Side-chain changes in a minibinder directed at Paenibacillus Zot

The starting design was a 68-residue helical minibinder that lay with its second and third helices against strands and adjoining parts of its target, zonular occludens toxin (Zot) from Paenibacillus. All structures and binding effects described here were computed, and none was measured.

Target sequence: MIEVLTGLPGFGKTATAAKWSFNKMREGKVVYSNFPLKGAIPYHDPLQVLGRVKNALIVMDEAGILLDGLQMYNMPYEVFYELRQHRKDGVDLLLTAQSILDIAYPFRRLIQFENRITMKLANFVQVSVKDPQPAGQIFGKRLWYLNKWIFDVYRTDFKVKTPDYLGLNGLIDAEDMPEPDYEKWRREYEVLKQLMNEGLHLNGYDPARRLFVA

Starting design: SEAKQQAAQRVFDAVQRAIREGFTDSDALKLEVAEILKEYEDDVTEDEMDELADLANTLLDIYEESLQ

Predicted structure:
């Protein structure tokens, strides 16, 4: 599944993406994230994860910056080839952008659903799920509560930087990206699930190790 | 909990009233529902609030269908 969260600045795109990613972690899914998100495997360059991971959710904040049409000429062809086969790899992709049109056409045409945040209502957001085409059908609308714990598990002040795809910013290949240890991740998920059910903050969690540190 | 039950009843009553009266401003109803649930934010658990949101979404879907 390839989806995008869209909406105006301050409408809670990143917070909603963080909540949805945590819901997937509670289901036992491995998550890669390009912003600080407790329980996720960190990445900073899309080339570390696109076409290189299996059986995971990739969360990509600021995809309108990272996957801009002006930068697509600098991406390896293999990235687009592997993304067309994401279903065979068990890979889900959740993007955020202010507008779906900020995402370059080669990626935009692979998006199956646009999740547009249309209203902010107290501590809730309304998300309209629609066909990504400009006049696309709205499939449904849902209120999402922005739980207090969301703001304990990700950083709202993080700024995503555009990678230098030609220079790769010191990253040429994602071979050093850890393959998920699904049994270890399942154990960590059960711990996270218990702490979240008890309303505990995730203090002492080390996202680089994906473990709780005393 | 009693707070969750009270919040659920208030959401149900608000949506049911909107359906009976043929109220057509769905954005105003959604705001009313969100404000009701905010009143209980400190009285229910985070999981209970997610359950209340699920209930509200179900009731609002029924309301939206009634406008068709």
């Amino acid at each position: 599944m390839i989806e995008v969260l869209t909406g105006l600045p301050g409408f809670g795109k990143t917070a909603t993406a963080a909540k949805w990613s945590f819901n997937k972690m509670r289901e036992g899914k491995v998550v890669y994230s390009n912003f600080p998100l407790k329980g996720a495997i960190p990445y900073h360059d899309p080339l570390q994860v696109l076409g290189r991971v299996k059986n995971a959710l990739i969360v990509m904040d600021e995809a309108g910056i990272l996957l801009d049409g002006l930068q697509m000429y600098n991406m390896p062809y293999e990235v687009f080839y592997e993304l067309r086969q994401h279903r065979k790899d068990g890979v889900d992709l959740l993007l955020t952008a202010q507008s779906i049109l900020d995402i370059a056409y080669p990626f935009r045409r692979l998006i199956q659903f646009e999740n547009r945040i249309t209203m902010k209502l107290a501590n809730f957001v309304q998300v309209s799920v629609k066909d990504p085409q400009p006049a696309g059908q709205i499939f449904g609308k849902r209120l999402w509560y922005l739980n207090k714990w969301i703001f304990d598990v990700y950083r709202t002040d993080f700024k995503v930087k555009t990678p230098d795809y030609l220079g790769l910013n010191g990253l040429i290949d994602a071979e050093d990206m850890p393959e998920p240890d699904y049994e270890k991740w399942r154990r960590e998920y059960e711990v996270l699930k218990q702490l979240m059910n008890e309303g505990l903050h995730l203090n002492g969690y080390d996202p680089a190790r994906r473990l709780f540190v005393a | 909990s009693e707070a969750k039950q009270q919040a659920a009843q208030r959401v149900f009553d608000a949506v049911q009233r909107a359906i009976r009266e043929g109220f057509t401003d769905s954005d105003a109803l959604k705001l009313e529902v969100a404000e009701i649930l905010k009143e209980y934010e400190d009285d229910v658990t985070e999981d209970e609030m997610d359950e209340l949101a699920d209930l509200a979404n179900t009731l609002l879907d029924i309301y939206e269908e009634s406008l068709q």

On helix 2, binder L31, A34 and L37 covered a nonpolar patch formed by target L121 and F124. Binder E41, D42, E46 and D50 formed an acidic cluster facing target K19, Y145, N147 and K148, while binder D54 and N57, further along helix 3, met the strand carrying target R142 and L143. Each round altered the best design so far, called the reference, and was compared with it.

Round 1 made the change D50H in helix 3, where the aspartate formed a salt bridge with target K19 and a hydrogen bond with target N147. The predicted effect on binding was a large decrease. The variant could not be placed reliably on the target, but a bulkier, mostly neutral histidine was presumably a poor partner for the lysine. The starting design remained the reference.

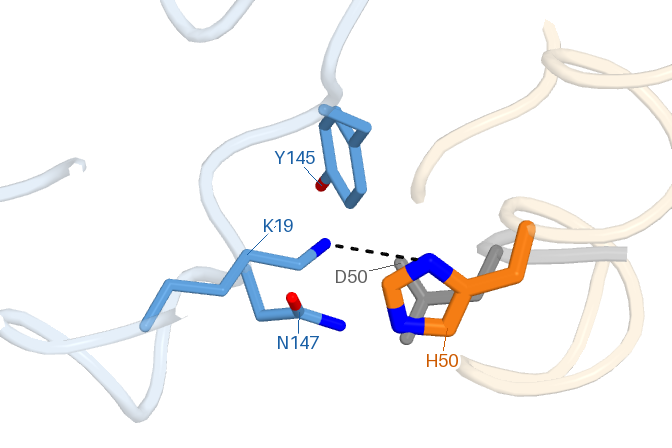
D50H beside target K19, Y145 and N147, with the old side chain in gray, the new one in orange and target residues in blue. In every panel, a dashed line is a polar contact in that particular model; the discussion ignores those that don't recur across predictions.

Round 2 tested N57V in helix 3. The asparagine lay against target R142 and L143 and hydrogen-bonded to the L143 backbone. Once valine was introduced, the predicted interaction weakened sharply, and the change was dropped. No dependable arrangement of the complex emerged. A valine side chain cannot hydrogen-bond to the strand and suits helices poorly, and either property may have mattered.

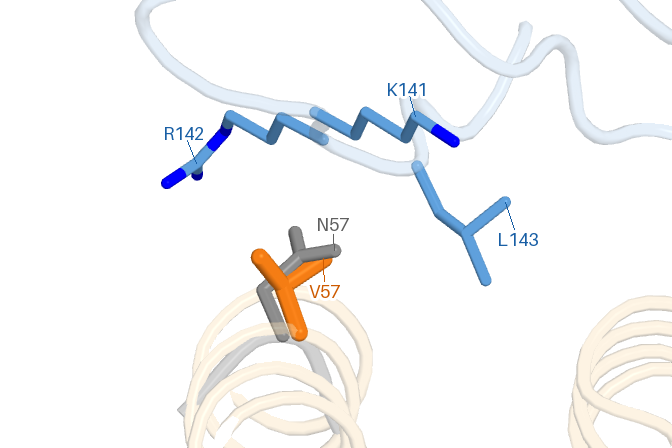
N57V laid onto the earlier pose, with target K141, R142 and L143.

In round 3, E46M replaced a helix 3 glutamate that hydrogen-bonded to target N147 and the backbone of target K148 and rested on target W149. With this modification, predicted affinity fell. Methionine kept only the W149 contact, and as the binder shifted, its D50 also lost the bond to target N147. New salt bridges from binder E41 to target K148 and binder D47 to target R26 apparently did not compensate, and E46 was retained.

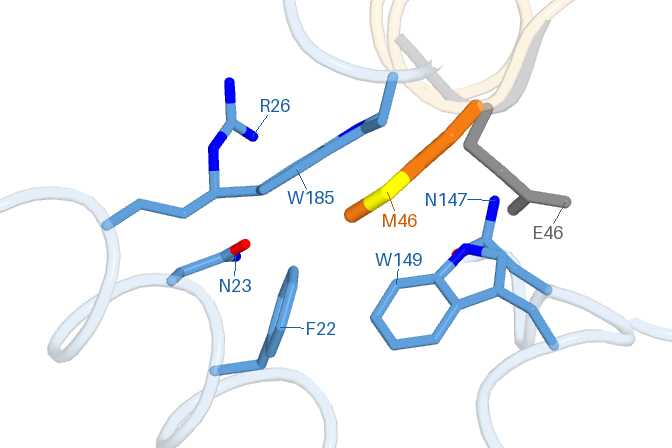
E46M with target F22, N23, R26, N147, W149 and W185, the old binder superposed on the new pose.

Round 4 exchanged the same hydrogen-bonding glutamate for an aromatic residue, E46W. Built into the reference, it loosened modelled binding and was discarded. In a shifted pose, the tryptophan touched target R26 and W149 but made none of the glutamate's hydrogen bonds. Added nonpolar surface seemed a poor substitute for polar contacts here.

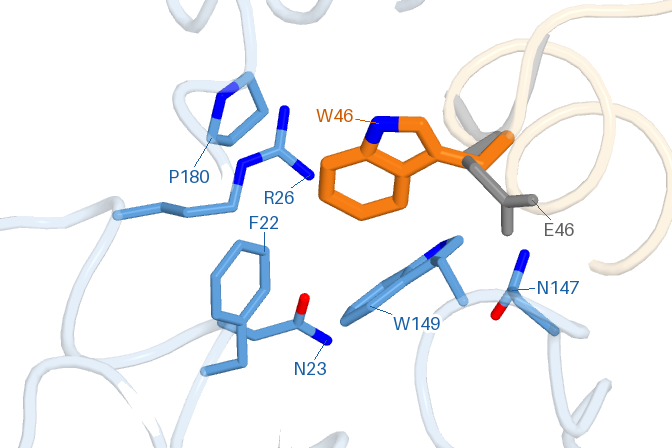
E46W with target F22, N23, R26, N147, W149 and P180, the old binder superposed on the new pose.

Round 5 combined A34I in helix 2 with L55F in helix 3. The alanine sat against target L121 and F124, while the leucine had no lasting contact with the target. Introducing the pair improved predicted binding, and this design became the reference. Binder I34 additionally reached target L143, whereas F55 found no consistent partner. The binder moved, bringing its K38 onto target A122 and its M49 onto target F124, but drawing its D27 off target M119 and its L31 off target L121. Better nonpolar packing was plausible, although this round could not assign the gain to either change.

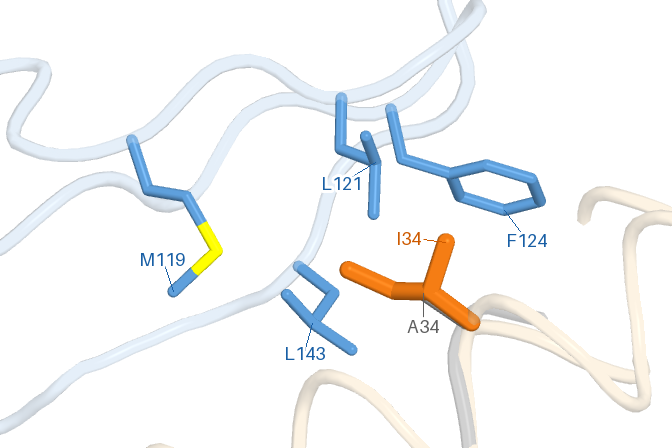
A34I with target M119, L121, F124 and L143, the old binder superposed on the new pose.

Round 6 paired V33T in helix 2 with D47P in helix 3, at positions that did not steadily touch the target. The computed result was a decrease in binding, so neither was kept. Binder T33 grazed target L143, P47 remained without a partner, and the salt bridge to target R142 passed from binder D54 to D61. Proline may have disturbed its helix, or threonine the binder's internal packing, but the two were not separated.

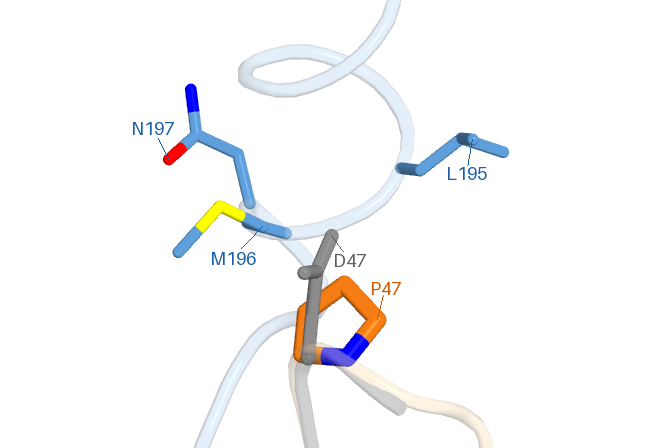
D47P with target L195, M196 and N197, the old binder superposed on the new pose.

Round 7 applied E41D to a helix 2 glutamate that hydrogen-bonded to target N123 and Y145 and leaned on the tyrosine. Once aspartate was in place, the modelled interaction weakened, and the reference stood. In a shifted pose, D41 kept the Y145 hydrogen bond and paired with target K148, but gave up the N123 bond and the packing against Y145. The position appeared to need the reach of glutamate, since the same charge was not enough.

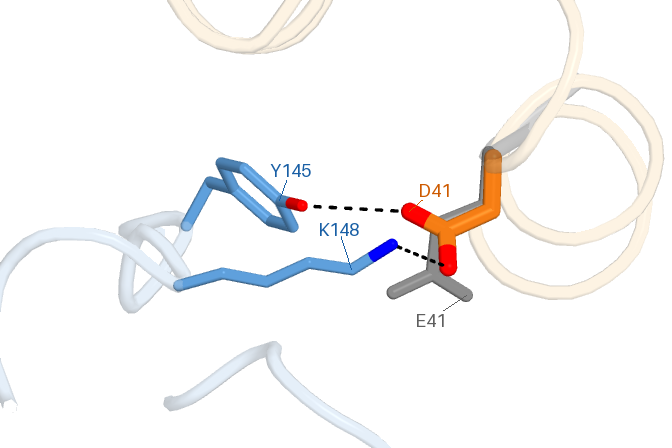
E41D with target Y145 and K148, the old binder superposed on the new pose.

Round 8 made K30R in helix 2, where the lysine hydrogen-bonded to target Q126 and sat near the similarly charged target K141. Through this change, predicted affinity rose, and the variant became the reference. Arginine lay against both residues, although it was still a positive charge near K141. The binder also shifted so that its D27 formed a salt bridge with target K141 and its L31 met target M119. The broader side chain and this new charge pair probably outweighed the lost hydrogen bond.

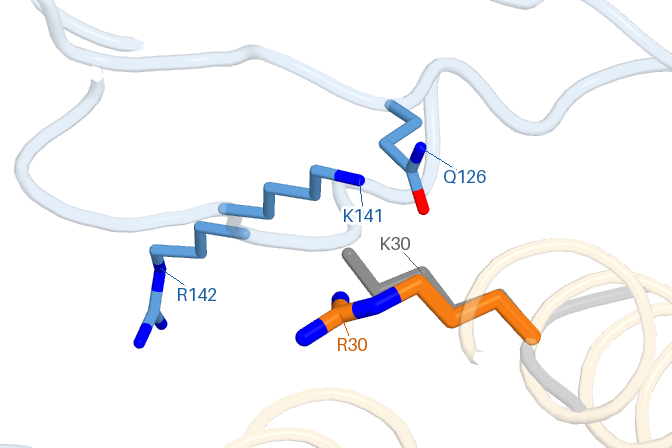
K30R with target Q126, K141 and R142, the old binder superposed on the new pose.

Round 9 reversed a charge with K38E, at a helix 2 lysine that touched A122 in a target loop. Placed in the reference, it left predicted binding about the same and was not adopted. Glutamate kept the A122 contact, and binder D27 gained a hydrogen bond to target Q126. The contact with alanine likely relied on the aliphatic stem that both side chains share.

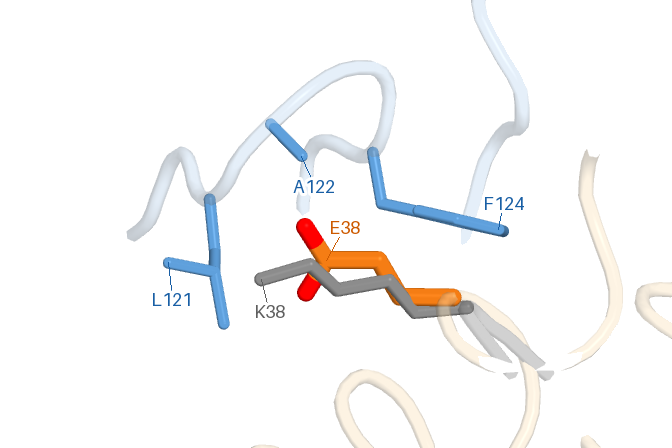
K38E with target L121, A122 and F124.

Round 10 examined I34E, at the isoleucine lying against target L121, F124 and L143. Introducing glutamate brought a decline in predicted binding, leaving the reference as it was. The new residue kept those neighbours in a shifted pose and added a hydrogen bond to target Q126. That bond probably did not repay the cost of withdrawing a carboxylate from water into a nonpolar patch.

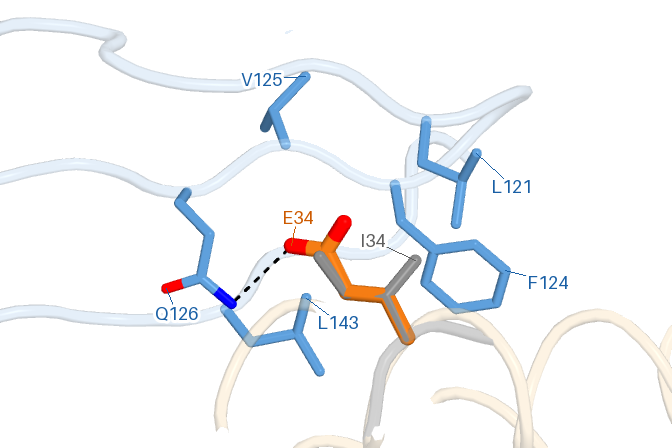
I34E with target L121, F124, V125, Q126 and L143, the old binder superposed on the new pose.

Round 11 made F12W in helix 1, where the phenylalanine had no persistent target contact. The predicted change in binding was negligible, and F12 stayed. Tryptophan did not engage the target either, consistent with a position outside the interface.

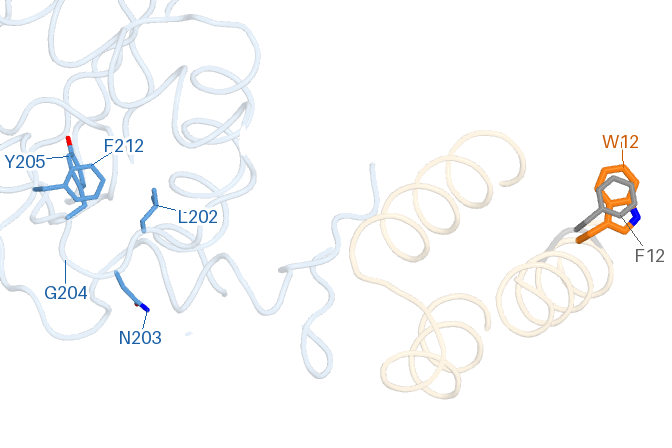
F12W with target L202, N203, G204, Y205 and F212.

Round 12 made I34A, returning the isoleucine on target L121, F124 and L143 to the starting residue. Once alanine was restored, the predicted interaction strengthened, and the new reference carried only K30R and L55F. Alanine merely brushed those residues and target M119, but the pose adjusted so that binder K38 reached target F124 and binder E46 lay against target Y145 and hydrogen-bonded to it. The small side chain may have let its neighbours settle more favorably. The result also suggested that L55F lay behind the gain in round 5, although the intervening K30R could have altered what suited position 34.

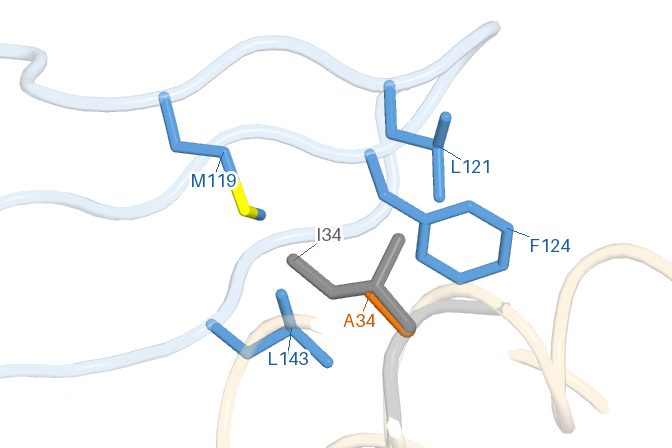
I34A with target M119, L121, F124 and L143, the old binder superposed on the new pose.

Round 13 tested E46D. The glutamate now contacted target Y145, N147, K148 and W149, with hydrogen bonds to Y145 and the K148 backbone. With the binder so modified, computed affinity fell, and E46 was kept. Aspartate preserved the hydrogen bonds but no longer nestled against Y145, and the pose moved. Making the same bonds with a shorter side chain may have compromised the surrounding fit.

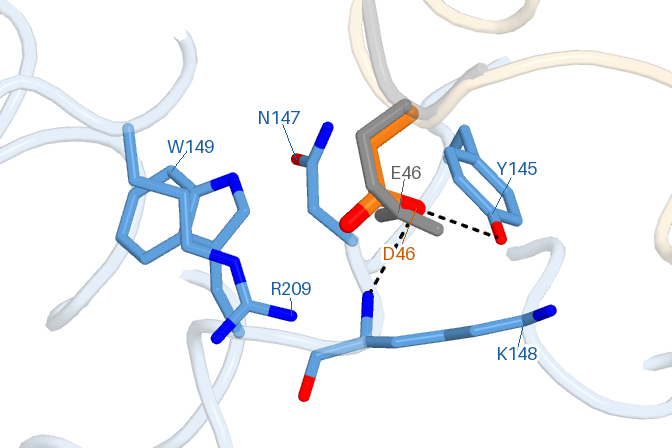
E46D with target Y145, N147, K148, W149 and R209, the old binder superposed on the new pose.

Round 14 made N57Y, at the asparagine that touched target R142 and L143 and bonded to the L143 backbone. Engineered into the reference, tyrosine greatly loosened predicted binding and was rejected. The complex was too uncertain for its contacts to be read. The large ring presumably could not reproduce the close approach of the amide to the strand.

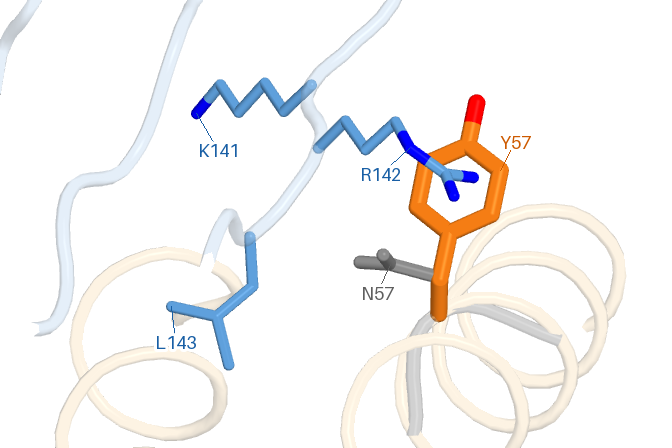
N57Y laid onto the earlier pose, with target K141, R142 and L143.

Round 15 made F12P, at the helix 1 position that still lacked a regular target partner. Introducing proline gave no appreciable shift in predicted binding, and the reference was unchanged. Proline also stayed out of steady contact, while a movement of the binder brought its L31 onto target L121 and eased its E46 out of packing with target Y145. Since proline tends to break helices, this tolerance did not establish that the fold was equally stable.

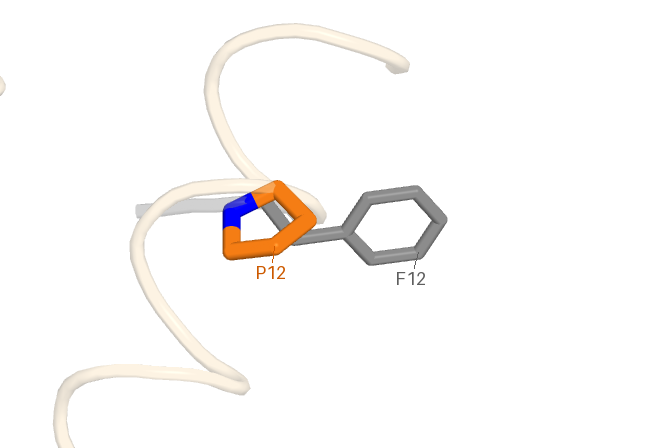
F12P with the old binder superposed on the new pose and no target residue near enough to draw.

Round 16 applied L37W to the helix 2 leucine resting on target F124. The computed effect was a large decrease in binding, and leucine was retained. Tryptophan reached both F124 and target L143. In the altered pose, binder R30 and V33 also met L143, while binder K38 left F124. These contacts did not explain so large a loss, though the bulky ring may have wedged the helix out of its preferred position.

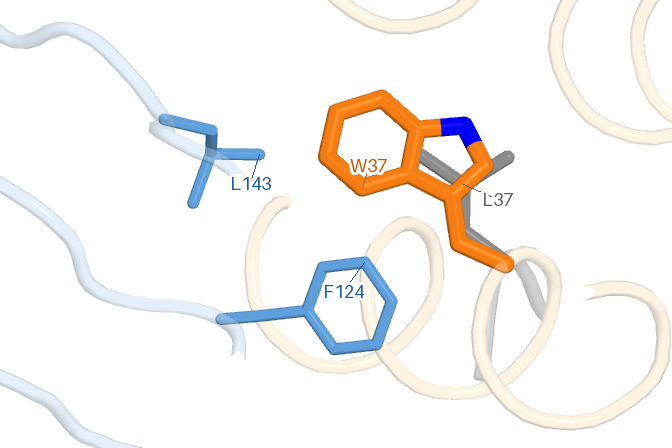
L37W with target F124 and L143.

Round 17 combined N57D and L59V in helix 3. The asparagine held its contacts with target R142 and L143, including the backbone hydrogen bond, and the leucine had no stable contact with the target. Once both were introduced, the modelled interaction weakened greatly, and neither was carried forward. The pose shifted, yet D57 kept the asparagine's contacts and V59 gained none, so the contacts offered no explanation. A partly buried charge beside the strand or poorer packing within the binder could have been responsible.

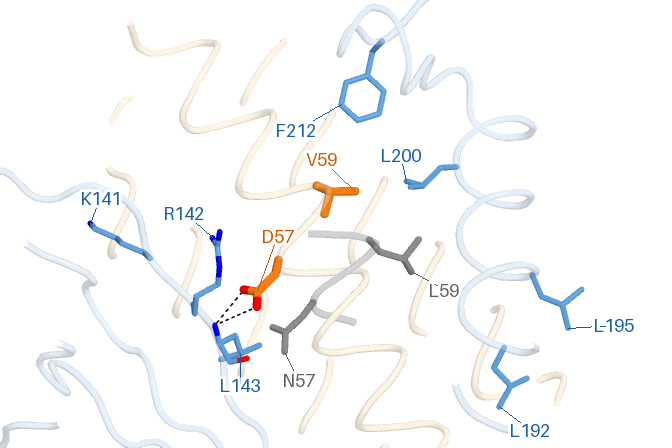
N57D and L59V with target K141, R142, L143, L192, L195, L200 and F212.

The best design overall was that of round 12, which differed from the start by K30R and L55F. It was predicted to bind far better than the starting design, and its interface was modelled with confidence. In this complex, binder F55 rested on target L192, binder Q16 on target L200 and binder E35 on target L121.

Final design: SEAKQQAAQRVFDAVQRAIREGFTDSDALRLEVAEILKEYEDDVTEDEMDELADFANTLLDIYEESLQ

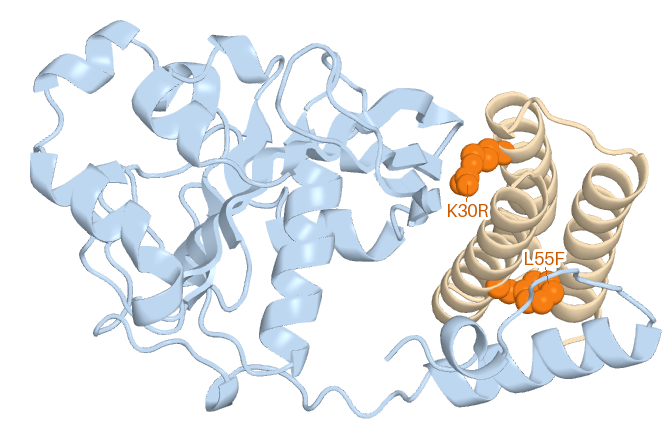
The whole final complex, with the target in pale blue, the binder in pale orange and the side chains that differ from the start as orange spheres.

Taken together, the predictions favor a binder with closely fitted polar side chains at the target segment from K141 to W149. They favor asparagine at binder position 57 against the backbone of target L143, aspartate at 50 facing target K19 and N147, and the full length of glutamate at 41 and 46 around target Y145. Over the nonpolar patch around target F124, they favor modest side chains, namely alanine at binder position 34 and leucine at 37. Arginine is preferred at binder position 30, beside target Q126 and K141, with binder D27 pairing with that lysine. Phenylalanine at 55, near target L192, is probably helpful, although it was never tested alone.

Binder positions 12 and 38 tolerated the changes tried. The predictions disfavor histidine at 50, valine or tyrosine at 57, shortening either glutamate, nonpolar residues at 46, a negative charge at 34 and a bulky ring at 37, as well as the pairs V33T with D47P and N57D with L59V.